Changing a minibinder against caffeate O-methyltransferase

The binder covers a mostly helical surface of caffeate O-methyltransferase from Salvia divinorum, where nonpolar side chains lie among polar residues and stretches of loop. It is a 92-residue minibinder that meets this surface with three helices.

Target sequence: MSIEQEAHSAAVQYATGVVAPMVVKAAVELDLFQRIKKAGDISAEELAAQLPTSNPGAAAMLERILRLLTAHSILSCGGGGDERRYALTAVGKLLTKNDEVGSCCATSLMTQDKVLVESWFHIKEAILEGGTPFERAHASKDPRLSNLLNLNPLFNTRK

Starting binder sequence: QKKYVKKFIKYLKDFKKLLKYLIKLAESASDSDKDKDKLFKYLERIYDSAVFIIEFIASYAAYFGNKEFEKVVKEVAKLLKKMKKLLDKRRR

Predicted complex (target, then binder):
């Protein structure tokens, strides 16, 4: 692959980068990684049967999600015939709950939270007009916000 | 509102545990370890993302005015400072 083709591929990945984090959040909310870990490997139909749903389309929607997670190397996929079976990779195992070490489950839920995400829409305004993205998203001007955001040595010493 | 804030504090404390683990892993890595360079490249990427995200989380903590939330934000920032020192030492 040429340098130009690699640059194009990377640019497309940045442009579409929001999809995987949002799908991972949904998977964490449905406890999918824990369910897959317990099963060892599992099909979309078997996984859908574990969910508290009567939606007849659940397995088909899960199949799309599981294939996306496989494309991102979070899952591995076996069985090429009639039924695909999914298992955790090393990456996927880090998205299961772990009380001793911590895990990326809570981080995924935290960083994709609606209230936090709404701040992202105001980065342009904050750059051009001042203030912080959070203040602009929520119409809040709190003097404590300025003090807290000025976490002095960490954020100002990078350069 | 209070229930929501408590949930976010729990998420942030879990993230703190993850950072502590990564710092410990970086501190224990041997110079003869073939994967040490790969580990530090991942840590640098994690650090850059975490610094960016924690600023937004700090805004969130200030908005609710919750002192426990703000305290955990400060503890996470301190761990990120420690991680930066490890990264800066490696780059020399």
């Amino acid at each position: 692959m040429s340098i130009e083709q690699e640059a194009h591929s990377a640019a497309v990945q940045y442009a579409t980068g929001v999809v995987a984090p949002m799908v991972v959040k949904a998977a964490v909310e449905l406890d999918l990684f824990q369910r897959i870990k317990k099963a060892g490997d599992i099909s979309a139909e078997e996984l859908a049967a574990q969910l508290p749903t009567s939606n007849p389309g659940a397995a088909a929607m899960l199949e799309r999600i599981l294939r996306l997670l496989t494309a991102h190397s979070i899952l591995s996929c076996g069985g090429g015939g009639d039924e695909r079976r999914y298992a955790l990779t090393a990456v996927g195992k880090l998205l299961t709950k772990n009380d001793e070490v911590g895990s990326c489950c809570a981080t995924s839920l935290m960083t994709q939270d609606k209230v936090l995400v709404e701040s992202w829409f105001h980065i342009k305004e904050a750059i051009l007009e001042g203030g912080t993205p959070f203040e602009r998203a929520h119409a809040s001007k709190d003097p404590r916000l300025s003090n807290l955001l000025n976490l002095n040595p960490l954020f100002n010493t990078r350069k | 509102q209070k229930k929501y804030v408590k949930k976010f504090i729990k998420y942030l404390k879990d993230f703190k545990k993850l950072l502590k683990y990564l710092i410990k892993l970086a501190e224990s890595a041997s110079d003869s370890d073939k994967d040490k360079d790969k580990l530090f490249k991942y840590l640098e990427r994690i650090y850059d993302s975490a610094v960016f995200i924690i600023e937004f989380i700090a805004s969130y903590a200030a908005y609710f005015g919750n002192k426990e939330f703000e305290k955990v934000v400060k503890e996470v920032a301190k761990l990120l400072k420690k991680m930066k020192k490890l990264l800066d030492k490696r780059r020399r």

All structures and outcomes here come from computer prediction, not from measurement. Each candidate changes the binder and is compared with the baseline, the best design up to that point, beginning with the starting sequence.

With Y to V at position 4 and F to M at position 56, is predicted binding better, worse or the same?

Result: About the same, so the baseline stands. In binder helix 1, V4 lacks the tyrosine's hydrogen bond to target D113, which forms a salt bridge with binder K7 instead. In helix 2, M56 keeps target W120 and P133 but loses L116, S119 and I123. Neither aromatic ring appears essential.

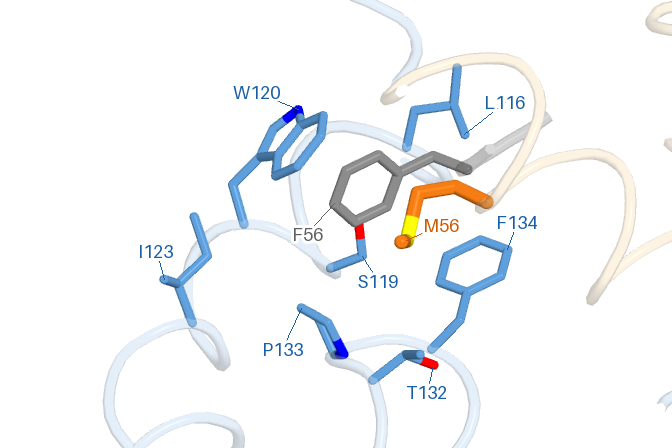
F to M at position 56 near target L116, W120 and P133, with the old side chain gray, the new one orange and target residues blue. Only one of the repeated predictions is pictured each time, with dashes for its possible hydrogen bonds; a bond that most other predictions lack is treated as absent in the text.

What happens to predicted binding with Y to H at position 60 and E to K at position 70?

Result: It is roughly unchanged, and neither change is kept. H60, in helix 2, stays against target F134 and trades V115 for L116. Reversing the charge at position 70, in helix 3, removes a salt bridge to target R144 and contact with L148, suggesting that this bridge is dispensable.

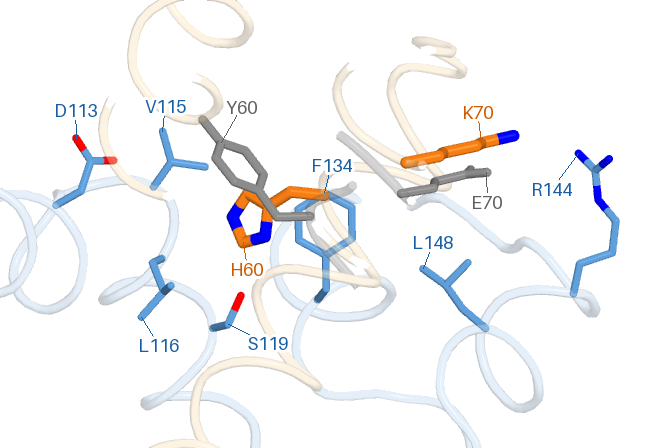
Y to H at position 60 and E to K at position 70, with target V115, L116, F134 and R144.

Is D to E at position 14 predicted to improve on the baseline?

Result: Yes, and this candidate becomes the baseline. Both acids hydrogen-bond from helix 1 to the backbone of target S103 and touch A106, but glutamate rests against S103 where aspartate rested against G102. Its extra methylene may let it make the same bond more comfortably.

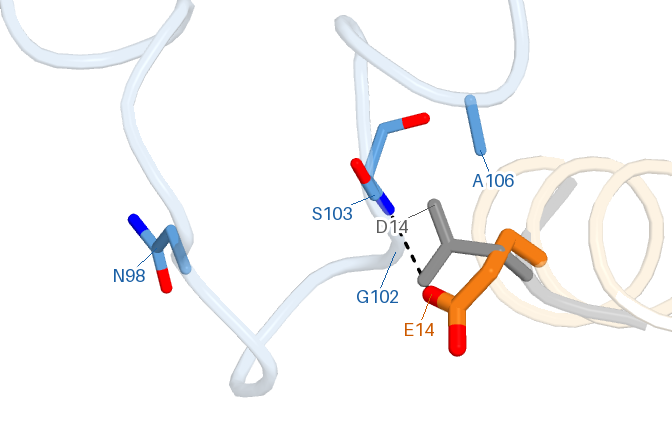
D to E at position 14, with target G102, S103 and A106.

What do F to M at position 8 and Y to E at position 11 do to predicted binding?

Result: They weaken it greatly and are discarded. In the baseline's helix 1, F8 lies against target M110, D113 and L116, and Y11 against A106, L109 and M110. The candidate cannot be placed reliably on the target. Losing both rings and bringing a charge to a nonpolar patch is a plausible cause, though the changes are not separated.

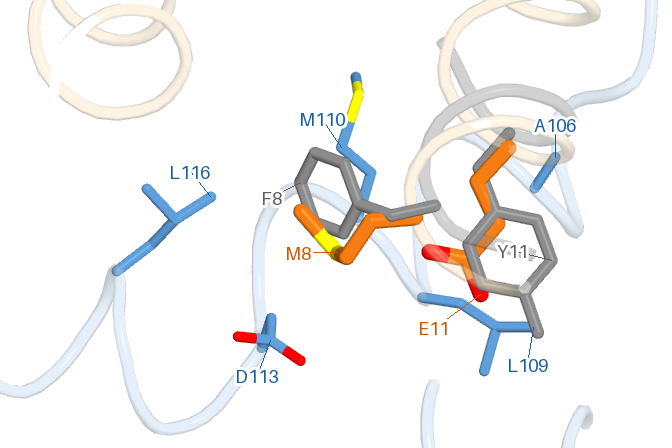
F to M at position 8 and Y to E at position 11, with target A106, L109, M110 and L116.

True or false: L to Y at position 12 with F to L at position 56 weakens predicted binding.

Result: True, so the baseline stays. Binder L12 touches target M110, and F56 touches S119, W120 and P133, but the candidate's placement is too uncertain to give new contacts. Tyrosine might crowd M110, or branched leucine might fit poorly beside W120; either could be responsible.

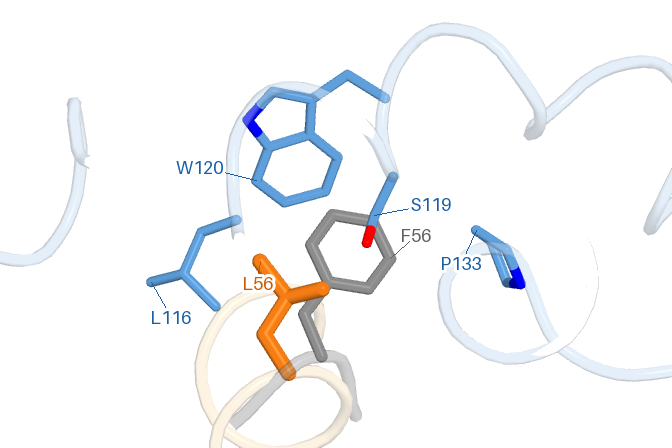
F to L at position 56, with target L116, S119, W120 and P133.

What are F to M at position 15 and Y to F at position 47 likely to do to binding?

Result: They are predicted to diminish it, and both are dropped. M15, in helix 1, retains target M110 but loses T107, while F47, in helix 2, lacks the tyrosine's contact with target L154. The whole binder also shifts, so the cost may extend beyond either site.

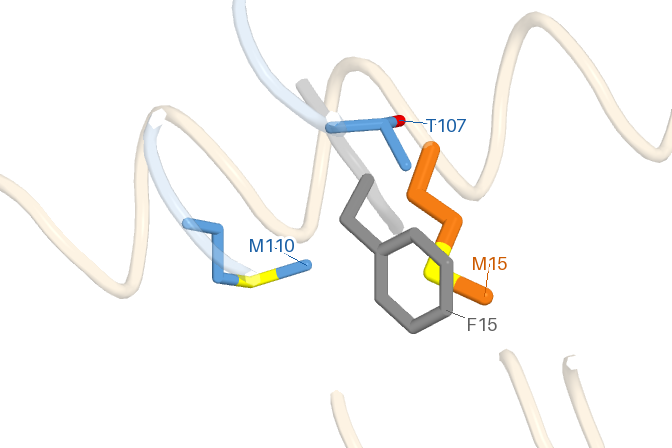
F to M at position 15, with target T107 and M110.

With E to Y at position 14, is predicted binding better, worse or the same?

Result: Worse, so glutamate remains. E14 hydrogen-bonds to the backbone of target S103 and lies beside A106, whereas the tyrosine candidate has no dependable binding position. Since both aspartate and glutamate make that bond, the site seems to favor a carboxylate over a bulky ring.

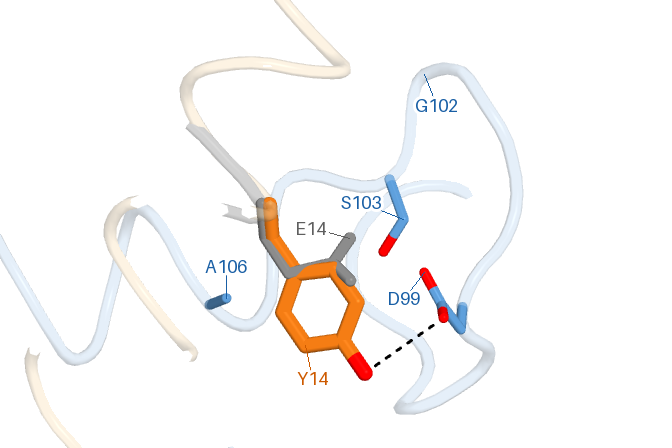
E to Y at position 14, with target G102, S103 and A106.

What happens to predicted binding with A to R at position 62 and L to V at position 80?

Result: Very little, and the baseline holds. A62, in helix 2, touches target L145 and hydrogen-bonds through its backbone to R144; L80, in helix 3, touches target L154. Neither replacement keeps a consistent contact, which suggests that the original contacts contribute little.

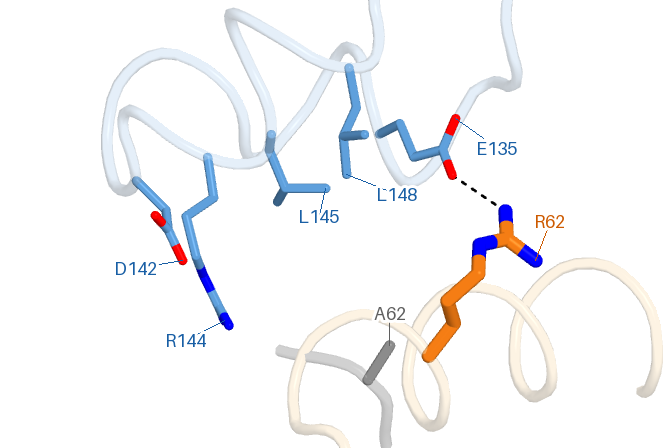
A to R at position 62, with target D142, R144, L145 and L148.

Is E to S at position 55 predicted to improve on the baseline?

Result: No, the two are roughly equal, and serine is not adopted. In helix 2, E55 only grazes target T132, P133, L149 and F155, and S55 makes no lasting contact. In this baseline there seems to be little to lose by shortening the side chain.

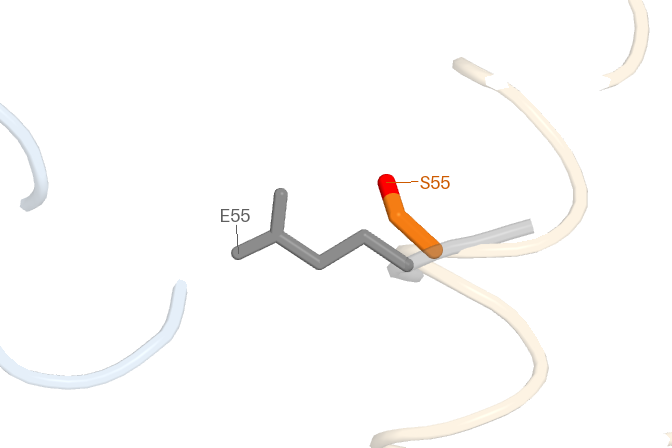
E to S at position 55, with the old binder overlaid on the new pose and no target residue near enough to draw.

What do I to M at position 54 and E to K at position 55 do to predicted binding?

Result: Nothing notable, so neither is kept. These helix 2 neighbors go from glancing contacts to resting against target F155, with K55 also reaching T157. Meanwhile binder I53 loses target T111. The added contacts bring no net gain, perhaps because of that trade.

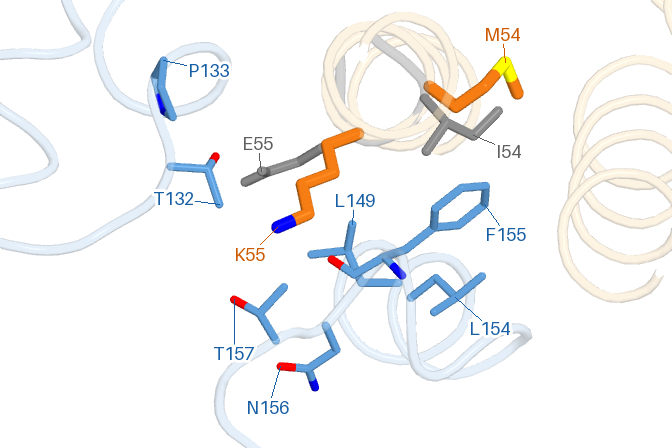
I to M at position 54 and E to K at position 55, with target L149, L154, F155 and T157.

True or false: F to N at position 56 with A to G at position 58 weakens predicted binding.

Result: False; it becomes much stronger, and both changes enter the baseline. F56 makes only packing contacts, with target S119, W120 and P133. N56 stays against W120, touches L116, and hydrogen-bonds to S119 and the L116 backbone. Also in helix 2, G58 just brushes target L145 and L148, where alanine pressed against L148.

An amide can satisfy polar groups that phenylalanine, methionine and leucine cannot, and glycine may let the helix settle closer. Both ideas are inferences, since neither change is tested alone.

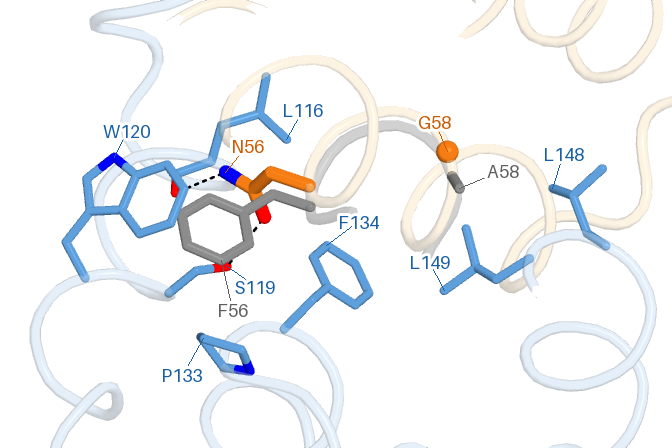
F to N at position 56 and A to G at position 58, with target L116, S119, W120 and L148.

What are Y to L at position 60 and A to L at position 62 likely to do to binding?

Result: They are predicted to enhance it, and both are carried forward. L60 keeps target L116 and F134 while giving up V115. L62 extends beyond the alanine's contact with target L145 to D142, R144 and L148, and binder F52 gains target L154 and F155. Leucine at 62 plausibly fills a nonpolar space that the earlier arginine did not use, but the gain belongs to the pair.

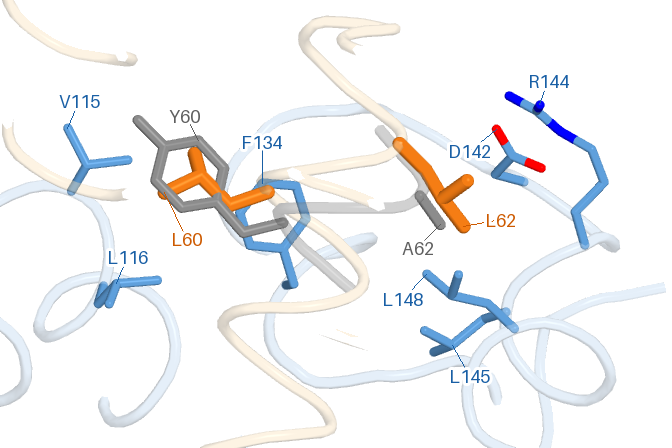
Y to L at position 60 and A to L at position 62, with target L116, F134, L145 and L148.

With E to K at position 55 on its own, is predicted binding better, worse or the same?

Result: Worse, so E55 stays. In the present baseline it nestles against target L149, P153 and L154 and hydrogen-bonds to the L154 backbone. Lysine loses all of this, and binder V51 and F52 also lose target L154. Serine and lysine were probably tolerated earlier because E55 had not yet engaged this loop.

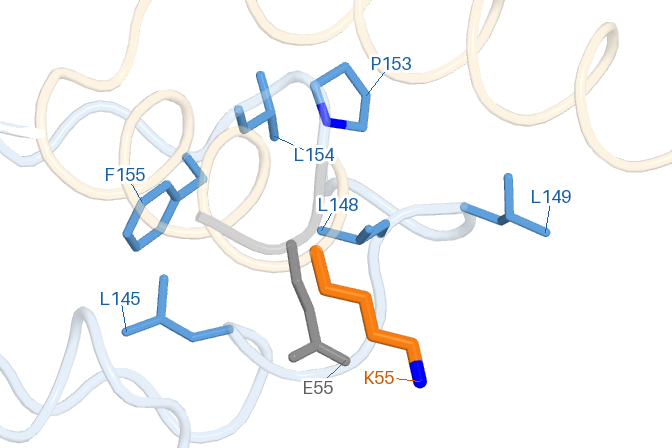
E to K at position 55, with target L149, P153 and L154.

What happens to predicted binding with K to E at position 34 and K to T at position 84?

Result: It barely moves, and the baseline is retained. Neither position 34, in helix 2, nor position 84, in helix 3, holds a contact with the target before or after, which probably explains why their charges matter so little.

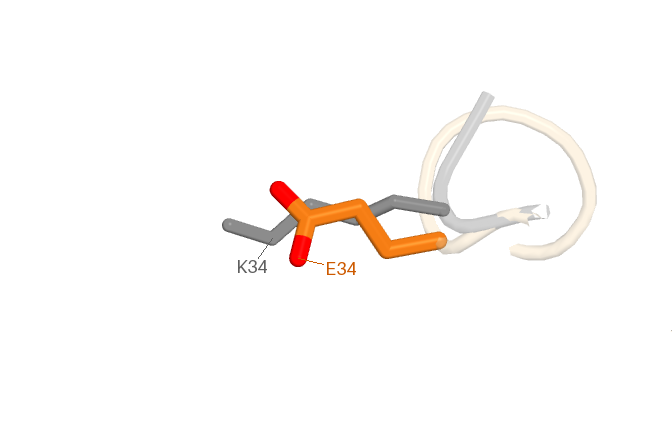
K to E at position 34, with no target residue near enough to draw.

Is L to S at position 12 predicted to improve on the baseline?

Result: No, it is about equal, and leucine is kept. Serine reduces the contact with target M110 to a light touch, so a large side chain seems unnecessary here. Tolerating a smaller residue, however, does not show that there is room for the tyrosine tried earlier.

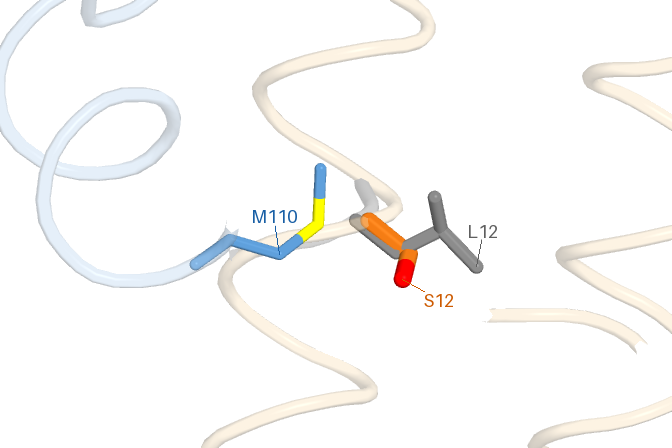
L to S at position 12, with target M110.

What does I to W at position 54 do to predicted binding?

Result: It weakens it, and the change is rejected. Tryptophan touches target L149 just as isoleucine does, but binder E55 loses its bond to the target L154 backbone, V51 loses target L154, and I57 loses target L116. The rigid ring may disturb its neighbors in a way that flexible methionine, tolerated in an earlier baseline, does not.

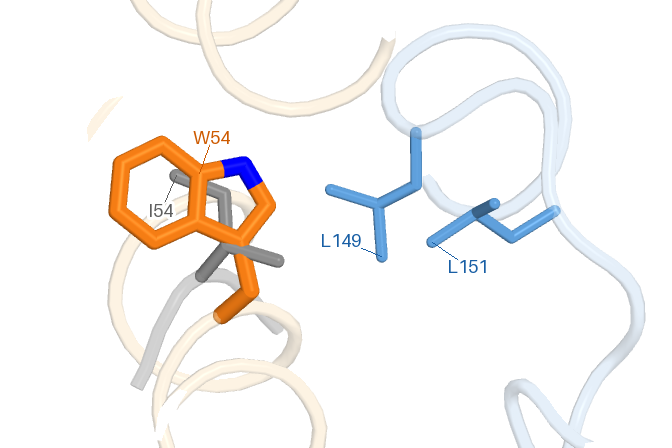
I to W at position 54, with target L149 and L151.

True or false: K to T at position 84, taken alone, weakens predicted binding.

Result: False; it hardly shifts, so the baseline stays. Neither residue engages the target steadily, in keeping with the earlier paired change at this position.

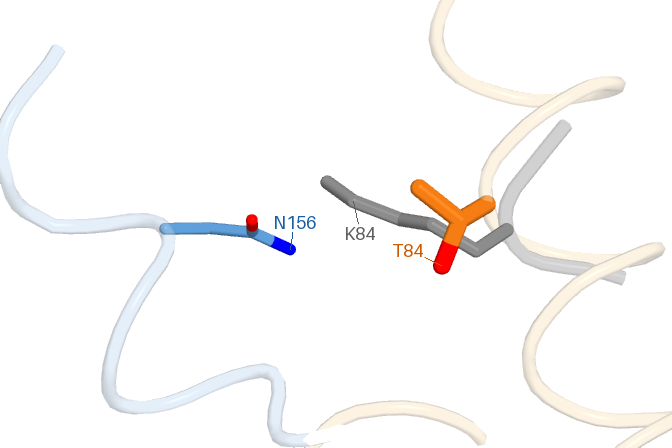
K to T at position 84, with target N156.

What are L to M at position 18 and V to T at position 51 likely to do to binding?

Result: Likely nothing, by prediction, and neither is adopted. Like leucine, M18 in helix 1 only skims target V101, G102, C104 and T107. T51 in helix 2, shaped much like valine, keeps target L154. Binder F52 loses target L154 and F155, and E55 loses its bond to the L154 backbone; the contacts do not explain why this costs so little.

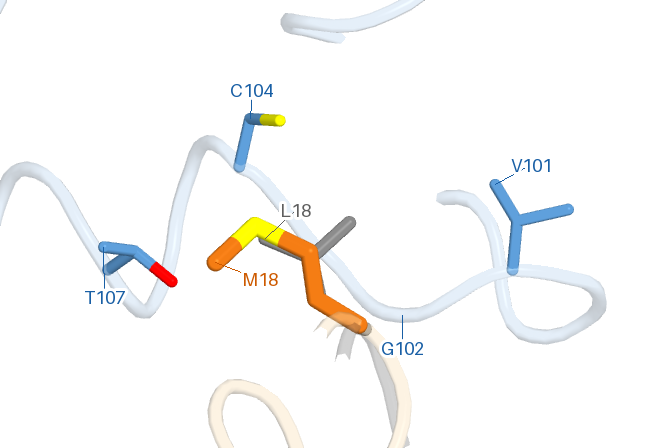
L to M at position 18, with target V101, G102, C104 and T107.

The best design overall carries D to E at position 14, F to N at position 56, A to G at position 58, Y to L at position 60 and A to L at position 62. It is predicted to bind far better than the starting design, with a confidently modelled interface.

Final binder sequence: QKKYVKKFIKYLKEFKKLLKYLIKLAESASDSDKDKDKLFKYLERIYDSAVFIIENIGSLALYFGNKEFEKVVKEVAKLLKKMKKLLDKRRR

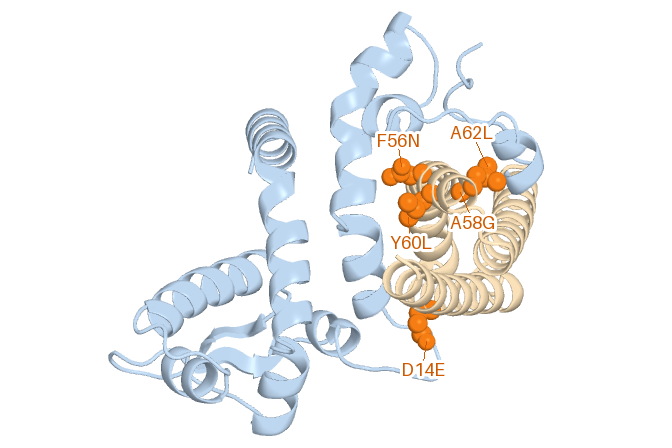
The final complex, with the target pale blue, the binder pale orange and side chains that differ from the start as orange spheres.

What does this target want from a binder?

On helix 1, the predictions favor aromatic residues at positions 8, 11 and 15, gathered around target M110, although each is tested only alongside another change. At position 14 they favor glutamate, bonded to the target S103 backbone.

On helix 2, they favor asparagine at 56, bonded to target S119 and the L116 backbone, together with glycine at 58. They also favor the leucine pair, with 60 against target L116 and F134 and 62 against target L145 and L148. In that setting, position 55 is best left as glutamate beside the target's L154 loop, and 54 as a medium-sized nonpolar residue.

The predictions argue against tyrosine at 14, tryptophan at 54, lysine at 55 once glutamate engages the loop, and replacing the rings at 8 and 11 together. Changes at 34 and 84, away from steady contact with the target, offer no predicted gain.